The target is a bacterial NAD(P)-dependent oxidoreductase, or possibly one domain of it. Its binding site consists mostly of loops, with small contributions from strands and a helix, and mixes hydrophobic and charged side chains. The binder is a 122-residue nanobody.

Target sequence: MCHLLAGTKMRLVVVGGAGSLYVNKEHTMTVADSPDFPDMYKPVAAAHQKALDFLRTQNNVRWTYISPAADFQADAPKTGTWIWAGEDFTLNGKGESIISYADYAAALVEEITKGNNIQKRISVVRA

Starting nanobody: QVQLVESGGGLVQAGGSLRLSCAASGSKVIFIFTGWYRQAPGKQRELVAVIDNFDDTEYADSVEGRSTISSDNAKNTVYLQLSSLKPEDTAVYYCNARSLLGRIRDEEYDYWGQGTQVTVSS

Predicted structure:
């Protein structure tokens, strides 16, 4: 995909993973580096990390990588509210890292239509 | 098995200072928040201070300006320095920590210590 989009004005928006979000100030540790990170999620987290690592090398592609909250719920209801964040693992005012698929999809549309986070990894959590 | 152990409480005169410590042991869990709550007799437990993994802090209004929360990740310990203590600061102080992944693992994600008594005499 990046080869086809190189040098164009088209955006590439990637549904990312939460595993690559940083959990310390020094950015030396990620969510996936946690000793208690579930084994069942390790392969998909590694794949999402590889995709992010590759995108960071693409200086001529207008990419945006959007990490969901750590608790990414398929069946939870749409709330219509979310908080944008960056590279750092971020909690909402209730101390939660959670978002529904419905709210994530709405946030993604907001970034596509109104956002300008070119060549950035951003993240989103329910407000 | 995660255990939080508070220490540093005791009897102190008004205007004095104390440093409370919260050490985590037996843990293979990363905490994203560590904080202090207190409960005076007949009152509800209230937040005192919290610190996250990015050293961002929050303080209750009642202790802002006379308390400092800090962490020592090498010792897996969080400290609460209280100064200019008042009789109304008398309470049992509890350490609380929230795990990074507890809810995703369908496990306990809030951990509490047993508490340490702080008594401020006039």
């Amino acid at each position: 995909m990046c080869h086809l989009l190189a040098g164009t004005k088209m955006r590439l928006v990637v549904v990312g993973g939460a595993g690559s979000l940083y959990v310390n100030k020094e950015h030396t540790m990620t969510v996936a580096d946690s000793p208690d990170f579930p084994d069942m999620y390790k392969p998909v987290a590694a794949a999402h990390q590889k995709a992010l690592d590759f995108l960071r090398t693409q200086n001529n592609v207008r990419w945006t990588y959007i990490s969901p909250a750590a608790d990414f719920q398929a069946d939870a209801p749409k709330t219509g509210t979310w908080i944008w964040a960056g590279e750092d693992f971020t909690l909402n005012g209730k101390g939660e890292s959670i978002i529904s698929y419905a709210d994530y999809a709405a946030a993604l549309v907001e970034e596509i239509t109104k956002g300008n986070n070119i060549q950035k990894r951003i993240s989103v959590v329910r407000a | 098995q995660v255990q939080l152990v508070e220490s540093g409480g005791g009897l102190v005169q008004a205007g004095g200072s104390l440093r409370l410590s919260c050490a985590a042991s037996g843990s293979k869990v990363i905490f994203i928040f560590t904080g202090w709550y207190r409960q005076a007799p007949g009152k509800q437990r209230e937040l005192v201070a919290v610190i996250d993994n990015f050293d961002d802090t929050e303080y209750a209004d009642s202790v802002e300006g006379r308390s400092t929360i800090s962490s020592d990740n090498a010792k897996n310990t969080v400290y609460l320095q209280l100064s200019s203590l008042k009789p109304e600061d008398t309470a049992v102080y509890y350490c609380n920590a929230r795990s990074l992944l507890g809810r995703i693992r369908d496990e306990e994600y809030d951990y509490w210590g047993q508490g340490t008594q702080v008594t401020v005499s006039s």

All structures and effects on binding were computational predictions, never measurements. Each mutant was built from the best design so far, the incumbent, and compared with it. Numbering is sequential along each chain rather than by an antibody scheme, and residues belong to the nanobody unless assigned to the target.

## Mutant 1: F33I and I104L

F33 in CDR1 packed against target L91, and I104 in CDR3 against target A70. With both substitutions, the complex was predicted to be about as stable as before, so the incumbent stayed. L104 also reached target D71, but I33 only grazed target L91 and R98 lost a hydrogen bond. Gains and losses may have cancelled.

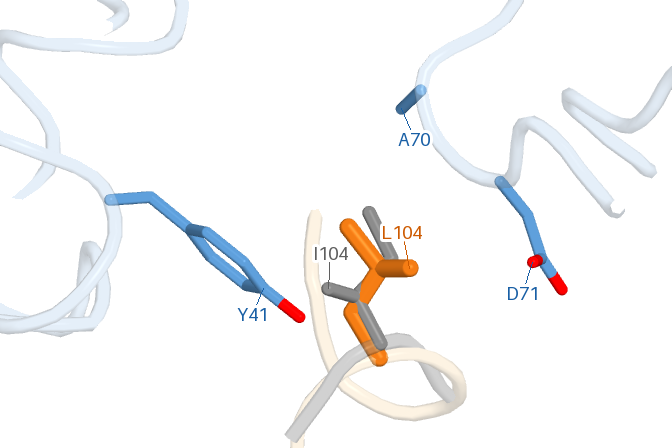
I104L beside target Y41, A70 and D71, with the old side chain gray, the new one orange and target residues blue. Only one of the repeated predictions is pictured each time, with dashes for its possible hydrogen bonds; the description keeps to bonds found in a majority of the models.

## Mutant 2: F54L and L100A

F54 in CDR2 lay against target V23, N24, K25 and D88, while L100 in CDR3 touched target V23, V31 and F89. Predicted binding was worse than the incumbent's. No reliable pose emerged, perhaps because both substitutions removed hydrophobic surface around target V23.

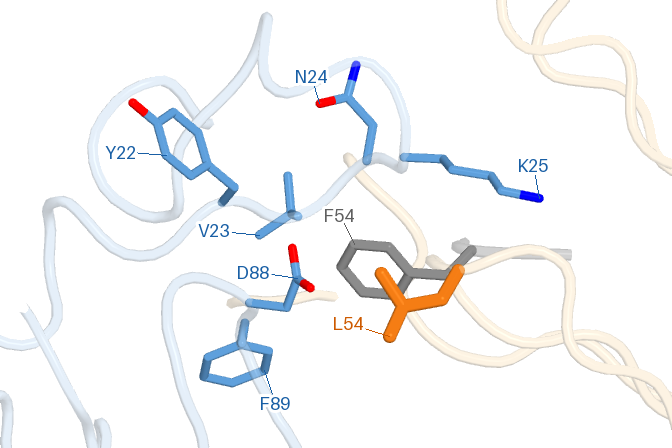
F54L with target Y22, V23, N24, K25, D88 and F89.

## Mutant 3: R105H

R105 in CDR3 hydrogen-bonded to the backbone of target D36 and packed against target D36 and P38. The variant was predicted to bind about as well and was not adopted. Histidine kept the bond without the packing, suggesting that arginine's packing added little.

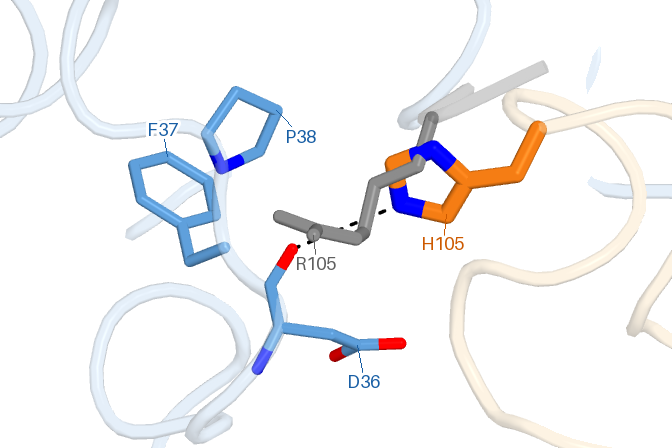
R105H near target D36, F37 and P38.

## Mutant 4: F33I and I104R

F33 still rested on target L91, and I104 on target A70. The modelled complex showed essentially unchanged binding, and the incumbent remained. I33 made no lasting contact, and R104 merely brushed target Y41, A70 and D71. Neither original contact seemed essential.

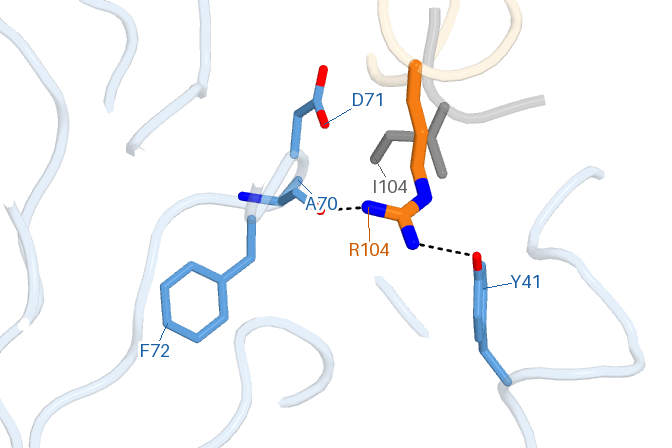
I104R among target Y41, A70, D71 and F72.

## Mutant 5: R98Q and I104V

R98 in CDR3 hydrogen-bonded to the backbone of target K94 and G95, while I104 touched target A70. The predicted advantage went to the mutant, which became the incumbent. Q98 had no persistent contact, V104 stayed on target A70, and L101 gained packing against target S34. These contacts did not readily explain the gain.

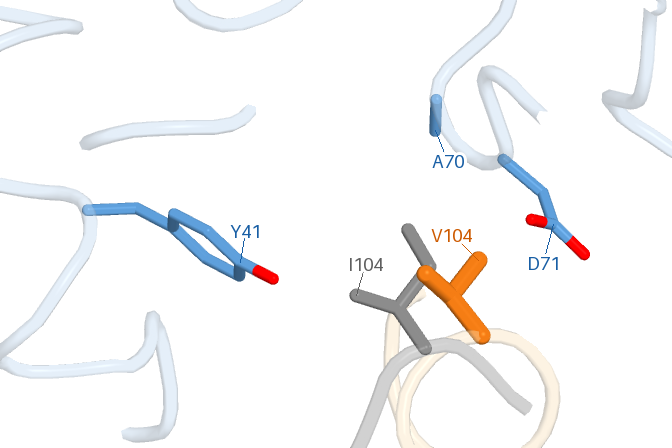
I104V beside target Y41, A70 and D71.

## Mutant 6: I30T and F54D

I30 in CDR1 packed against target V23, M29, S34 and P35, and F54 against target V23, N24, K25 and D88. The substitutions greatly weakened predicted affinity, and no dependable pose was found. Both put polar groups in place of hydrophobic ones, and D54 may also have been repelled by target D88.

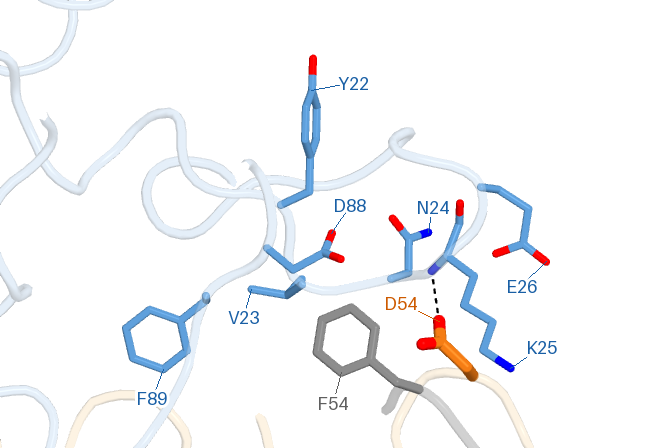
F54D with target Y22 through E26, D88 and F89.

## Mutant 7: F54Y and S99T

F54 held the same patch, while S99 in CDR3 had no regular target contact. The complex was predicted to become far less stable, and its pose was uncertain. Tyrosine's hydroxyl may not have fitted, or threonine's branching may have disturbed CDR3.

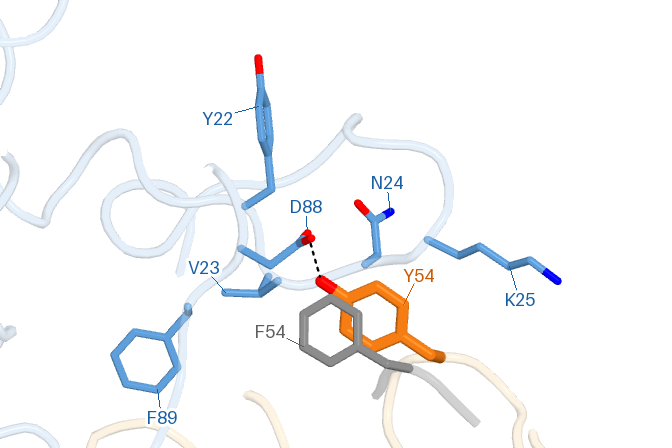
F54Y near target Y22 through K25, D88 and F89.

## Mutant 8: D55E and D106Y

D55 in CDR2 packed and formed a salt bridge with target K25, whereas D106 in CDR3 made no steady contact. Predicted binding surpassed the incumbent's, and both substitutions were kept. Y106 packed against and hydrogen-bonded to target D71, and V104 reached target F89. E55 sat near the like-charged target E26, and I30 left target P35. Replacing an acid with a hydrogen-bond donor near target D71 plausibly helped, though it was not tested alone.

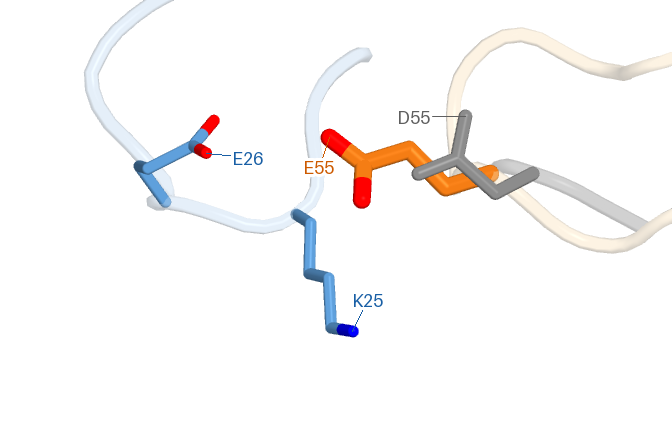
D55E beside target K25 and E26.

## Mutant 9: I32A

I32 in CDR1 by now only grazed target L91. The alanine variant was predicted to bind better and became the incumbent. A32 also grazed that leucine, but other contacts moved. I30 exchanged target V23 and M29 for P35, L101 exchanged target S34 for V31, and R103 gained a hydrogen bond to the backbone of target K94. Removing bulk probably let the loops settle differently.

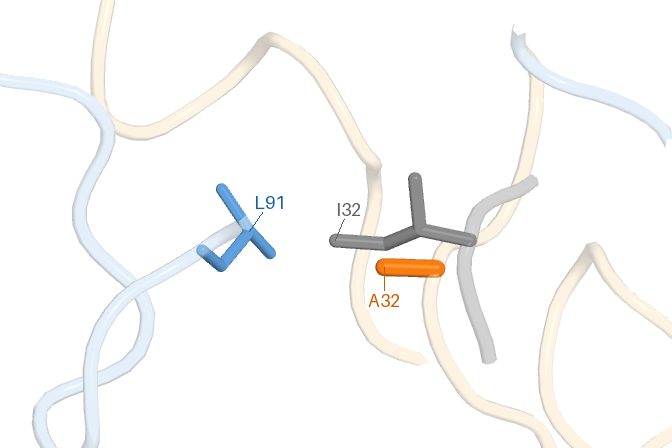
I32A next to target L91.

## Mutant 10: V29F and R103Q

V29 in CDR1 touched target D36, while R103 in CDR3 bonded to the backbone of target K94 and packed against target G95. The modelled complex showed severely impaired binding. F29 lay on target P35, neighbouring CDR1 contacts rearranged, and Q103 only skimmed the target. Y106 also lost its hydrogen bonds to target D71 and Q73, so the disruption apparently spread.

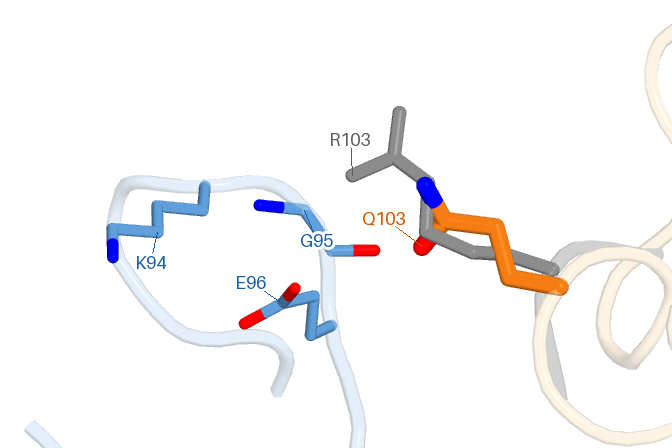
R103Q near target K94, G95 and E96.

## Mutant 11: N53S and F54L

N53 in CDR2 hydrogen-bonded to the backbone of target V23, and F54 covered target Y22, V23, N24 and D88. The prediction strongly favored the incumbent. Serine preserved the bond, but L54 no longer reached target Y22, and L101 left target V31. Leucine may have been a poor replacement for the broad aromatic ring.

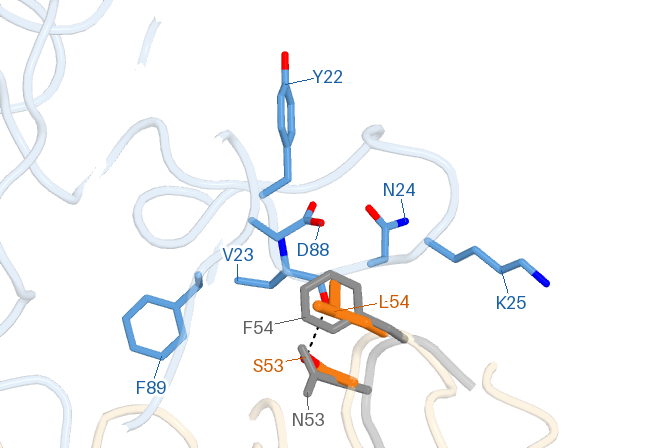
F54L and N53S with target Y22 through K25, D88 and F89.

## Mutant 12: I30N and A32G

I30 packed against target S34 and P35, and A32 lightly touched target L91. Predicted affinity fell sharply. N30 hydrogen-bonded to target S34 and still touched target P35, but G32 had no stable contact and V29 left target D36. The new bond perhaps could not offset lost hydrophobicity or a more flexible CDR1.

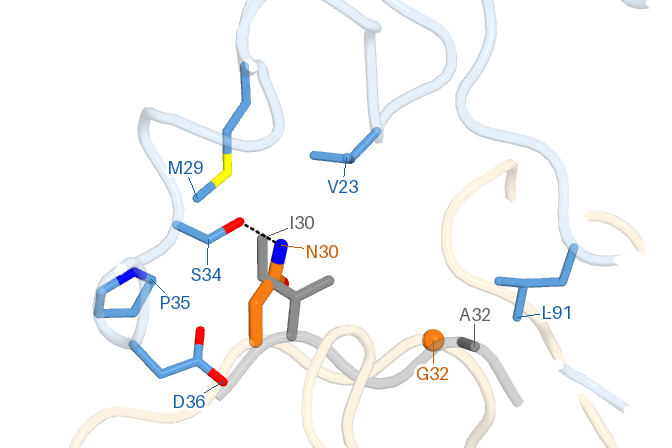
I30N and A32G with target V23, M29, S34, P35, D36 and L91.

## Mutant 13: R105K and E107D

R105 hydrogen-bonded to the backbone of target D36, while E107 in CDR3 had no consistent contact. The complex was predicted to be more stable, and this mutant took over as incumbent. K105 kept the bond, added a salt bridge to target D36 and packed against target P38, while D107 stayed unengaged. The new charge pair was a likely reason, though D107 could have acted indirectly.

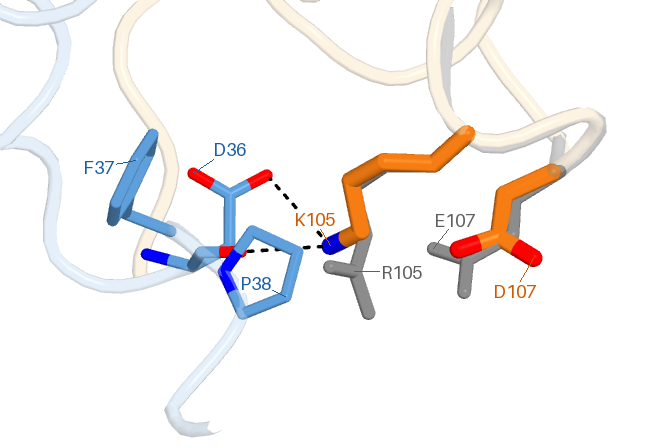
The R105K and E107D mutant near target D36, F37 and P38.

## Mutant 14: I30P and R103K

I30 rested on target S34 and P35, while R103 engaged target K94 and G95. Predicted binding was far below the incumbent's. The pose shifted, with P30 on target V23, K103 barely reaching the target and F54 losing target Y22. Proline may have distorted CDR1, and lysine did not reproduce arginine's backbone bond.

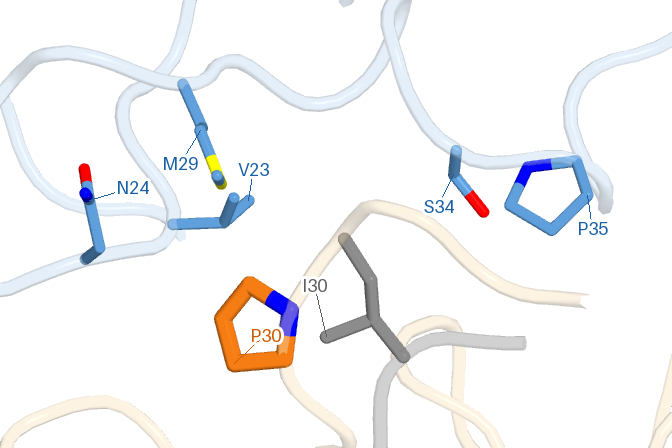
I30P among target V23, N24, M29, S34 and P35.

## Mutant 15: N53Y and K105R

N53 bonded to the backbone of target V23, and K105 engaged target D36 and P38. The variant was predicted to bind worse. Y53 packed against target V23, F89 and L91 and moved its hydrogen bond to the backbone of target F89. R105 kept only its backbone bond, F54 lost target Y22, and E55 lost a salt bridge it had been making with target K25. The added packing apparently did not repay these losses.

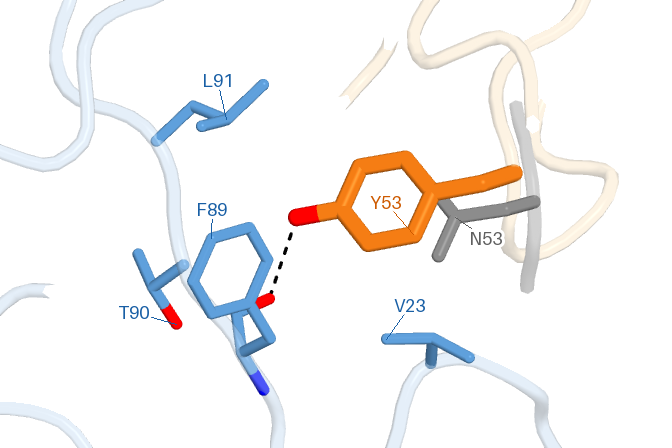
N53Y beside target V23, F89, T90 and L91.

## Mutant 16: N53G and R103Y

N53 and R103 hydrogen-bonded to the target backbone at V23 and K94, respectively. Computed binding was heavily impaired, with no trustworthy pose. Removing both side chains' original bonds may have unmoored CDR2 and CDR3 together.

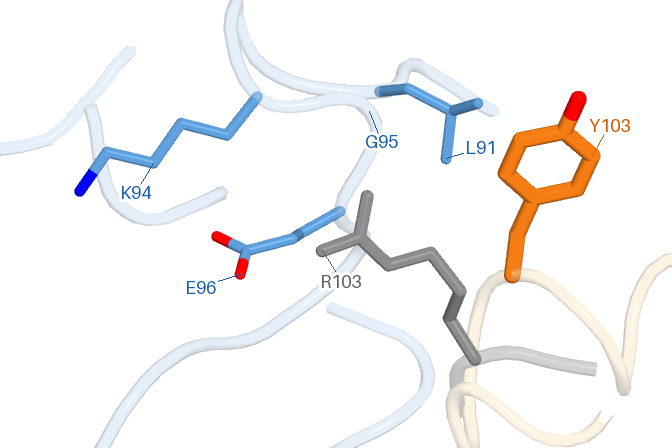
R103Y near target L91, K94, G95 and E96.

## Mutant 17: K28R and L100V

K28 in CDR1 packed against target P35, and L100 against target V23 and F89. The incumbent had a large predicted advantage, and the mutant could not be placed reliably. Valine may have been too short to span that hydrophobic pair, although R28 could also have contributed.

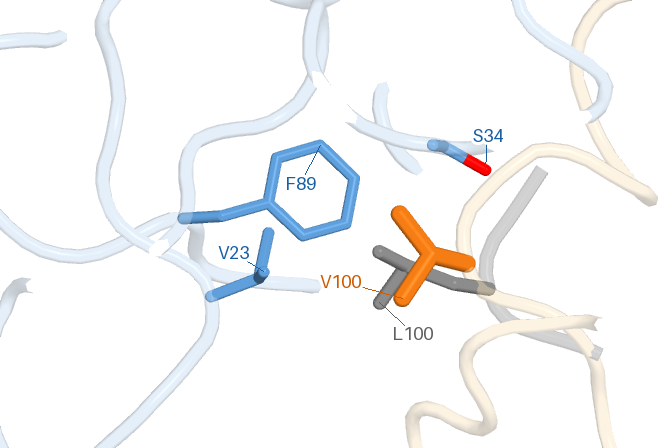
L100V with target V23, S34 and F89.

## What the predictions favor

Mutant 13 was the best design, carrying I32A, D55E, R98Q, I104V, R105K, D106Y and E107D. It had a confidently modelled interface and was predicted to bind far better than the starting nanobody.

Final nanobody: QVQLVESGGGLVQAGGSLRLSCAASGSKVIFAFTGWYRQAPGKQRELVAVIDNFEDTEYADSVEGRSTISSDNAKNTVYLQLSSLKPEDTAVYYCNAQSLLGRVKYDEYDYWGQGTQVTVSS

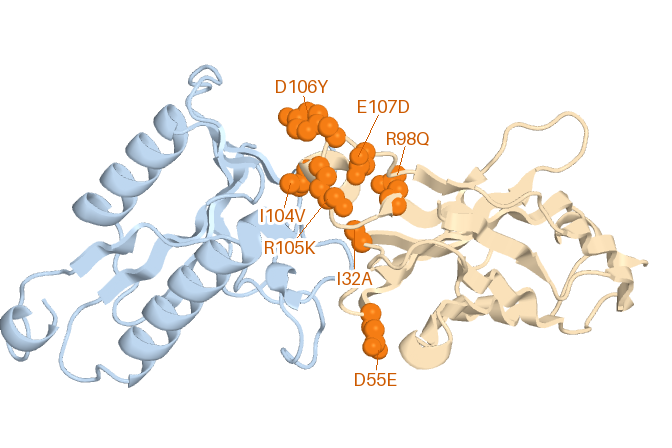
The final complex, with the target pale blue, the binder pale orange and side chains that differ from the start as orange spheres.

The predictions favored a hydrophobic core: phenylalanine at 54 against target Y22 and V23, leucines at 100 and 101 around target F89, and isoleucine at 30 against target S34 and P35. Around it, they favored well-placed polar groups: N53 and R103 bonding to the target backbone, K105 pairing with target D36, and Y106 bonding to target D71 and Q73. Alanine suited position 32 better than isoleucine, while positions 33 and 104 appeared tolerant.

The changes to avoid were replacing F54, shortening L100, putting a polar residue or proline at 30, and exchanging N53 or R103. Each was tested only alongside another substitution, so these warnings are inferences from paired changes.